Student: The target is acidic phospholipase A2 from Deinagkistrodon acutus: SLIQFETLIMKVVKKSGMFWYSAYGCYCGWGGHGRPQDATDRCCFVHDCCYGKVTGCDPKMDSYTYSEENGDIVCGGDDPCKREICECDRVAAVCFRDNLDTYNSDTYWRYPTKNCQEEPDPC

The starting nanobody, numbered sequentially, is: QLQLVESGGGLVQAGGSMRLSCAASRNISNYLVGWHRQAPGKQRELVAKILYGLTSYADSVKGRFTISRDNTKNTVYLQMNSLKVEDTAVYYCAAIRFFSRRDYWGQGTQVTVSS

A model of the two together, with the target as the first chain:
Amino acid sequence: SLIQFETLIMKVVKKSGMFWYSAYGCYCGWGGHGRPQDATDRCCFVHDCCYGKVTGCDPKMDSYTYSEENGDIVCGGDDPCKREICECDRVAAVCFRDNLDTYNSDTYWRYPTKNCQEEPDPC
Amino acid sequence: QLQLVESGGGLVQAGGSMRLSCAASRNISNYLVGWHRQAPGKQRELVAKILYGLTSYADSVKGRFTISRDNTKNTVYLQMNSLKVEDTAVYYCAAIRFFSRRDYWGQGTQVTVSS
């Protein structure tokens, strides 16, 4: 669920996903268009693609099962669809953490839609 | 529908201070609220944002500007100190609600810093 995604971002990145990733670049926050603008935006592009492959459950509303092992998120539970959602969220949270060095809200926070008009890469 | 109204702009001497207000037509305690500015001929840029107790500032204003909110008045403030001529711009308040595709903007308030 989106609430769980916020929780995973807080645990992995030590930052609020709502505060830092809810309106960034062309893909973070809303479904997007255009090309990802930086590494963080690419994390969101890949996450959007990941959700798009999920069938049979709802990435925004369905809750998944996970545990924490040595600071890592481990997806579990019996439902393969919910495990897919969890893996999408886990990978995105790790991606955000790994690209904090180039995160730039001065440039990319509420990035103008007119700059997101390039032909999008395929998922 | 949420309406945002900026006020408090005007003319101020360099080195001076000014406080901008963004009044909301309803409770915005769970909205991410930001101040943006646009100088003539330049793109709109983020100045500061606030969500609950979390704040962030553009590098150009760190240490000089402070964003705060008063949820009892549905108002977000931007305290601007040590103003410089380059702070001259129209200042806009914007709000985003999570799990919504809609964002909201005020109409702006002019800030002019004279040397």
């Amino acid at each position: 669920s989106l609430i769980q995604f916020e929780t995973l971002i807080m645990k992995v990145v030590k930052k609020s996903g709502m505060f830092w990733y809810s309106a960034y670049g062309c893909y973070c926050g809303w479904g997007g268009h255009g090309r990802p603008q930086d590494a963080t935006d690419r994390c969101c592009f890949v996450h959007d693609c990941c959700y798009g492959k999920v069938t049979g459950c709802d990435p925004k509303m369905d809750s998944y099962t996970y545990s924490e092992e040595n600071g890592d998120i481990v997806c579990g539970g019996d439902d393969p669809c919910k495990r897919e959602i969890c893996e999408c969220d886990r990978v995105a949270a790790v991606c955000f953490r790994d690209n904090l060095d180039t995160y730039n809200s001065d440039t990319y926070w509420r990035y103008p839609t007119k700059n997101c008009q390039e032909e999008p890469d395929p998922c | 529908q949420l309406q945002l109204v900026e006020s408090g702009g005007g003319l101020v001497q360099a080195g001076g201070s000014m406080r901008l207000s963004c009044a909301a037509s309803r409770n915005i305690s769970n909205y991410l609220v930001g101040w943006h500015r646009q100088a003539p001929g330049k793109q709109r840029e983020l100045v500061a944002k606030i969500l609950y107790g979390l704040t962030s500032y553009a590098d150009s204003v760190k240490g000089r500007f402070t964003i705060s909110r008063d949820n009892t008045k549905n108002t977000v403030y931007l305290q601007m100190n040590s103003l410089k001529v380059e702070d001259t711009a129209v200042y806009y308040c914007a709000a985003i609600r999570f799990f919504s595709r809609r964002d909201y903007w005020g109409q702006g308030t002019q800030v002019t810093v004279s040397s």

Tutor: All structures and effects described here are predictions, and real binding may differ.

Student: The first round is S100L, in the binder's CDR3 loop, where serine only grazes target W30. Does it weaken or strengthen the grip?

Tutor: Neither, the predicted grip is essentially unchanged. Leucine finds no steady partner, which may explain why, although binder R101 now rests against target K60. The starting design stays.

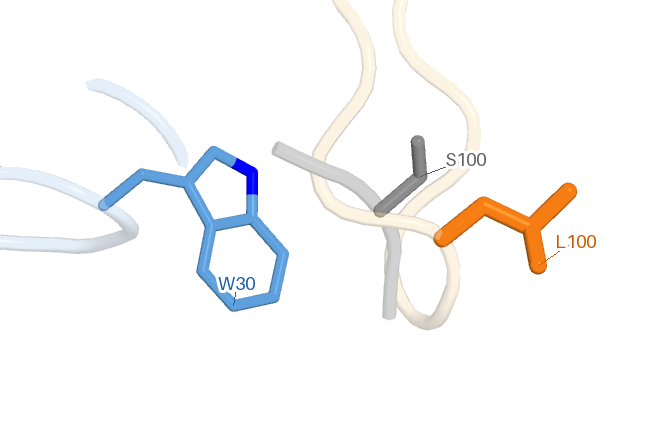
S100L near target W30, with the old side chain gray, the new one orange and target residues blue. In every panel, a dashed line is a polar contact in that particular model; the text counts only contacts that most of the models share.

Student: Binder R101 lies against target W30, near the similarly charged K60. Would the design bind better or worse after R101P?

Tutor: Worse, by prediction, so arginine stays. Proline still touches W30, and binder L32 gains target M18. Binder R44 hydrogen-bonds to the backbone of target R110, bringing two positive charges together, which may be a cost.

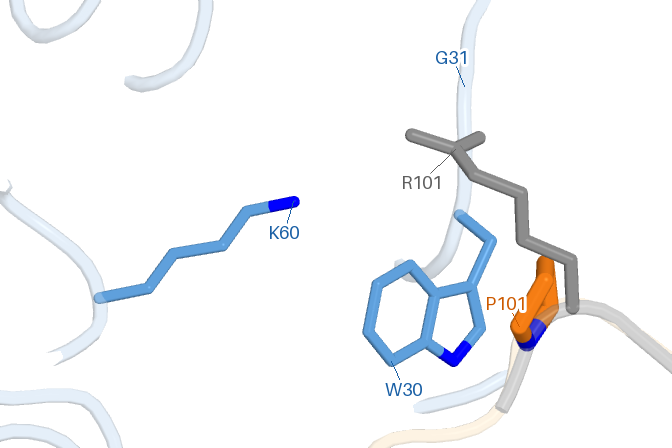
R101P with target W30, G31 and K60.

Student: F99, in CDR3, contacts target L2. Does F99M weaken or strengthen binding?

Tutor: It slightly weakens predicted binding. Methionine still reaches L2, but binder S56 loses target W20. A rigid ring may fit here better than a flexible chain.

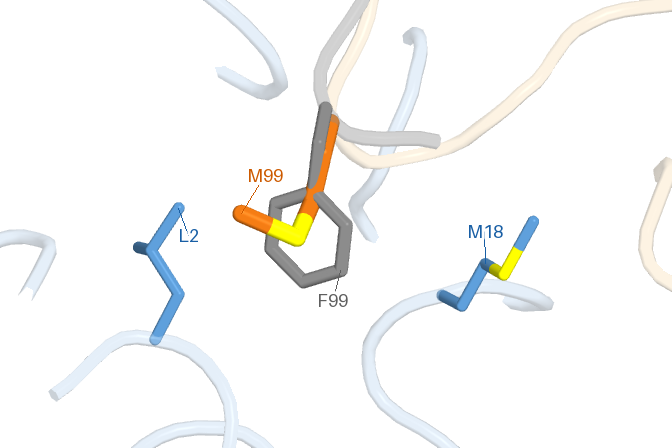
F99M with target L2 and M18.

Student: I50, in CDR2, hardly meets target F19. How does I50G compare with the best design so far?

Tutor: It is expected to underperform by a wide margin, with no reliable placement on the target. Isoleucine may support the loop's shape, which flexible glycine would do poorly.

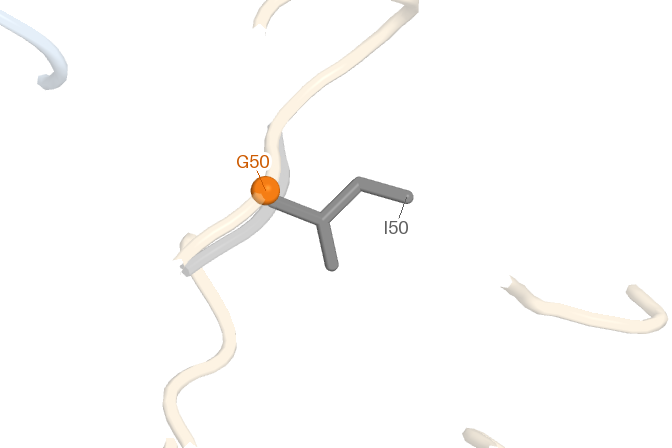
I50G, with the old binder laid onto the new pose.

Student: A58, in CDR2, just brushes target D106. Could you tell me whether A58Y weakens or strengthens the grip?

Tutor: It weakens the predicted grip, and the binding arrangement becomes uncertain. Perhaps there is too little room for a ring.

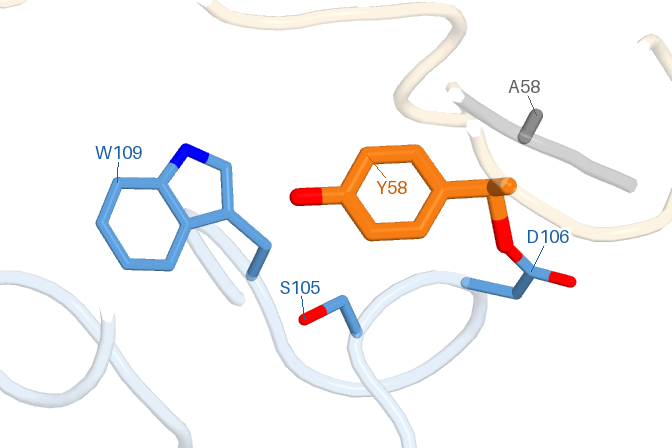
A58Y with target S105, D106 and W109.

Student: L51, in CDR2, nestles against target M18 and F19. Would binding be better or worse after L51I?

Tutor: Far worse, in the prediction, and no convincing complex emerges. Isoleucine is just as large but branches nearer the backbone, so this hydrophobic patch seems sensitive to shape.

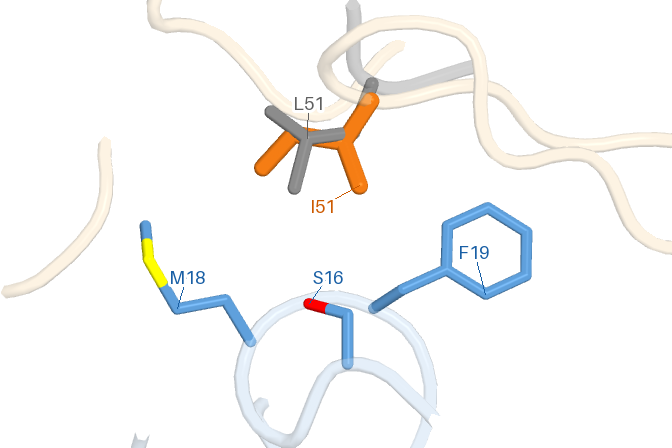
L51I with target S16, M18 and F19.

Student: Back at binder I50, on the fringe of target F19, does I50W weaken or strengthen binding?

Tutor: It weakens computed binding and leaves the binder's position unresolved. Since both glycine and tryptophan lose, the loop may need something of isoleucine's size.

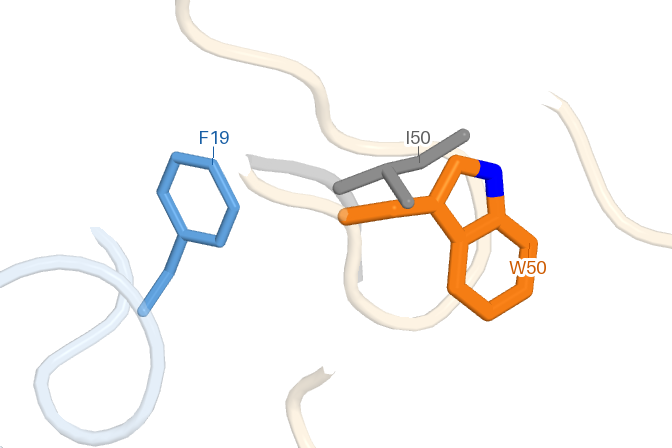
I50W with target F19.

Student: Binder S100 only skims target W30. Evaluate S100W against the best design so far.

Tutor: It is predicted to fall far short, with no dependable pose to inspect. Leucine is tolerated here, so the larger, rigid indole may exceed the available space.

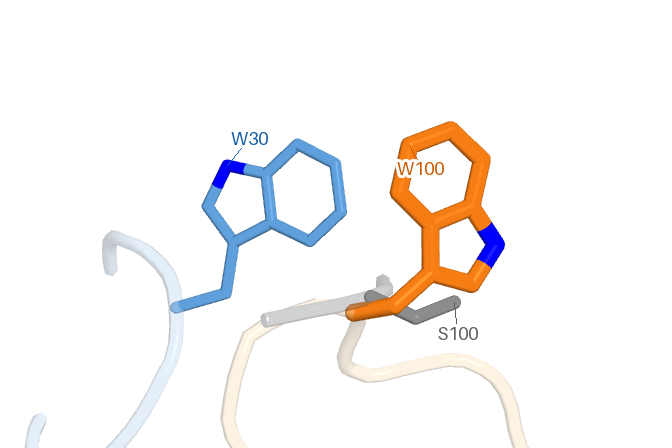
S100W with target W30.

Student: T55, in CDR2, has only glancing contact with target F19. Does T55M loosen or tighten the grip?

Tutor: Neither, the modelled grip is about the same. Methionine also stays at the edge of F19. Binder L46, K49 and I96 gain target S105, W20 and W109 respectively, without evident benefit. The starting design remains the best design so far.

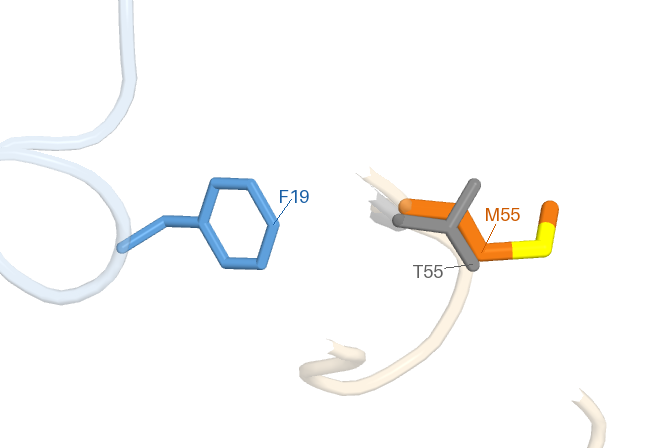
T55M with target F19.

Student: I96, in CDR3, leans on target R110. Would the design bind better or worse after I96L?

Tutor: Slightly better, by prediction, and this replacement is carried forward. Leucine meets target S22 instead, and binder R101 no longer sits near target K60. Reduced repulsion may contribute, though that pair also separates with T55M, which brings no gain.

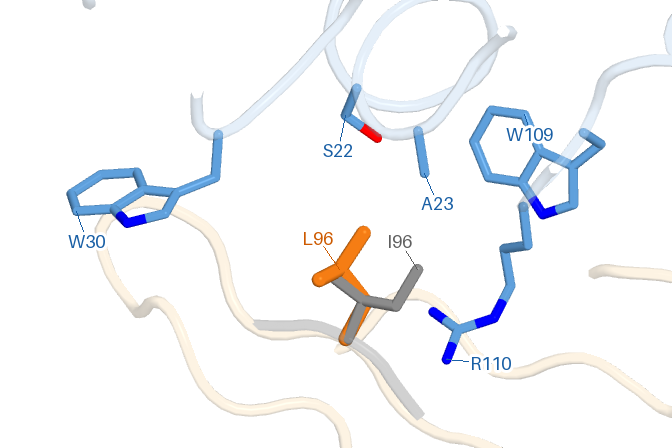
I96L with target S22, A23, W30, W109 and R110.

Student: S56, in CDR2, touches target F19 and W20. Does S56Y weaken or strengthen binding?

Tutor: It strengthens predicted binding. Tyrosine keeps both contacts, reaches target S105 and hydrogen-bonds to target D106. Its ring plausibly suits the aromatic patch while its hydroxyl suits the polar rim. The best design so far is now I96L+S56Y.

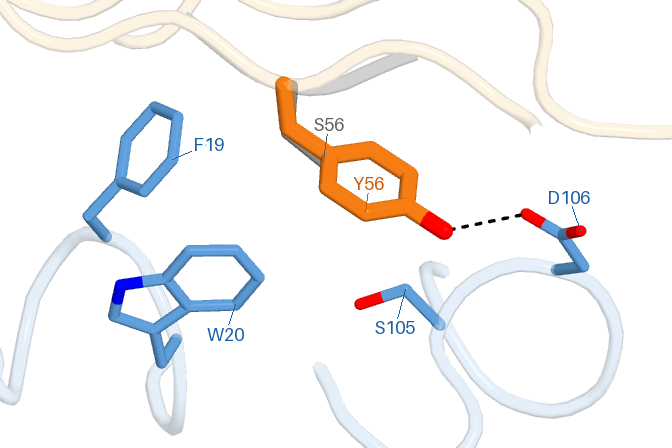
S56Y with target F19, W20, S105 and D106.

Student: In that design, binder L96 only lightly touches target S22, A23 and R110. How does L96A compare?

Tutor: It is expected to do far worse, and the binder cannot be placed with confidence. Leucine stays. It may fill space that supports CDR3, as isoleucine could but small alanine could not.

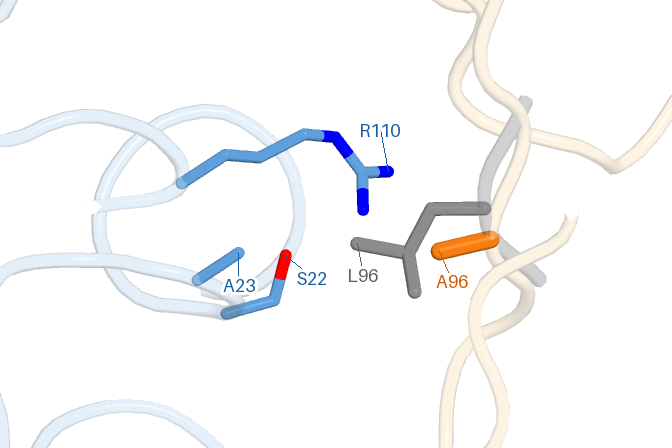
L96A with target S22, A23 and R110.

Student: L54, in CDR2, sits against target F19. Could you tell me whether L54F weakens or strengthens the grip?

Tutor: It probably weakens the predicted grip, so leucine is retained. Phenylalanine keeps F19 and adds target S16, and those contacts do not explain a loss.

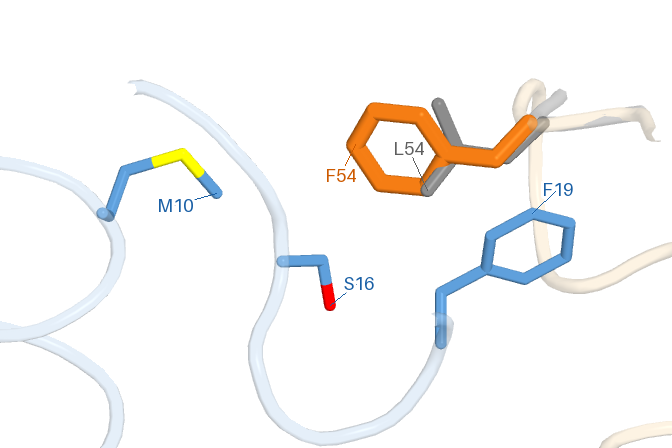
L54F with target M10, S16 and F19.

Student: Binder R101 still rests on target W30. With I96L+S56Y in place, would binding be better or worse after R101P?

Tutor: Better, the prediction says, and the replacement is kept. Proline holds the W30 contact, while binder framework residue Q43 gains a hydrogen bond to target N115. The same replacement hurts the starting design, so proline may stiffen a useful loop shape only in this background. Whether that depends on I96L, S56Y or both is unresolved.

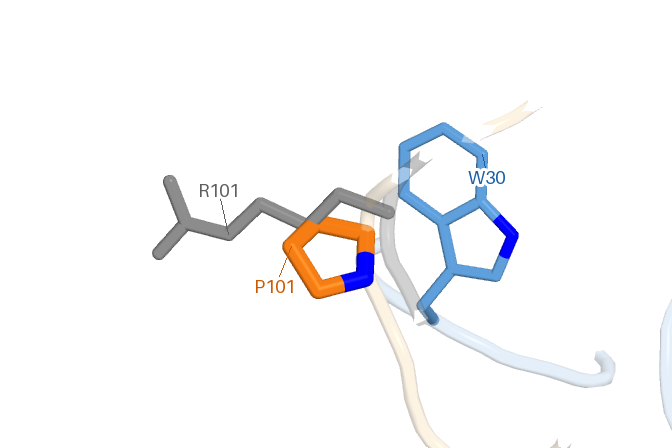
R101P with target W30.

Student: Which design is best overall?

Tutor: I96L+S56Y+R101P, which is predicted to bind far better than the start, with moderate confidence in its interface: QLQLVESGGGLVQAGGSMRLSCAASRNISNYLVGWHRQAPGKQRELVAKILYGLTYYADSVKGRFTISRDNTKNTVYLQMNSLKVEDTAVYYCAALRFFSPRDYWGQGTQVTVSS

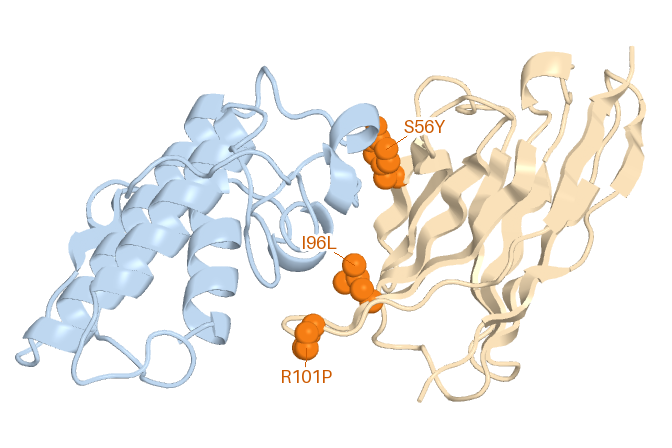
The whole final complex, with the target pale blue, the binder pale orange and side chains that differ from the start as orange spheres.

Student: What does this target want from a binder?

Tutor: The predictions favor hydrophobic cover for target M18, F19, W20 and W109, supplied by binder L32, L46, L51, L54, Y56 and F98. Tyrosine suits position 56, where it also bonds to target D106. Leucine is preferred at 51, probably at 54, and narrowly over isoleucine at 96. Phenylalanine at 99 has a slight edge against target L2, and proline at 101 suits target W30 once L96 and Y56 are present.

Among the modelled polar contacts, binder K49 hydrogen-bonds to the backbone of target F19, and binder D103 forms a salt bridge with target R110, which binder H36 and W105 flank. No replacement tests these directly.

The predictions disfavor glycine or tryptophan at binder position 50, isoleucine at 51, tyrosine at 58, alanine at 96 and tryptophan at 100. Most of these positions scarcely touch the target, so size and shape appear to matter even where direct contact is light.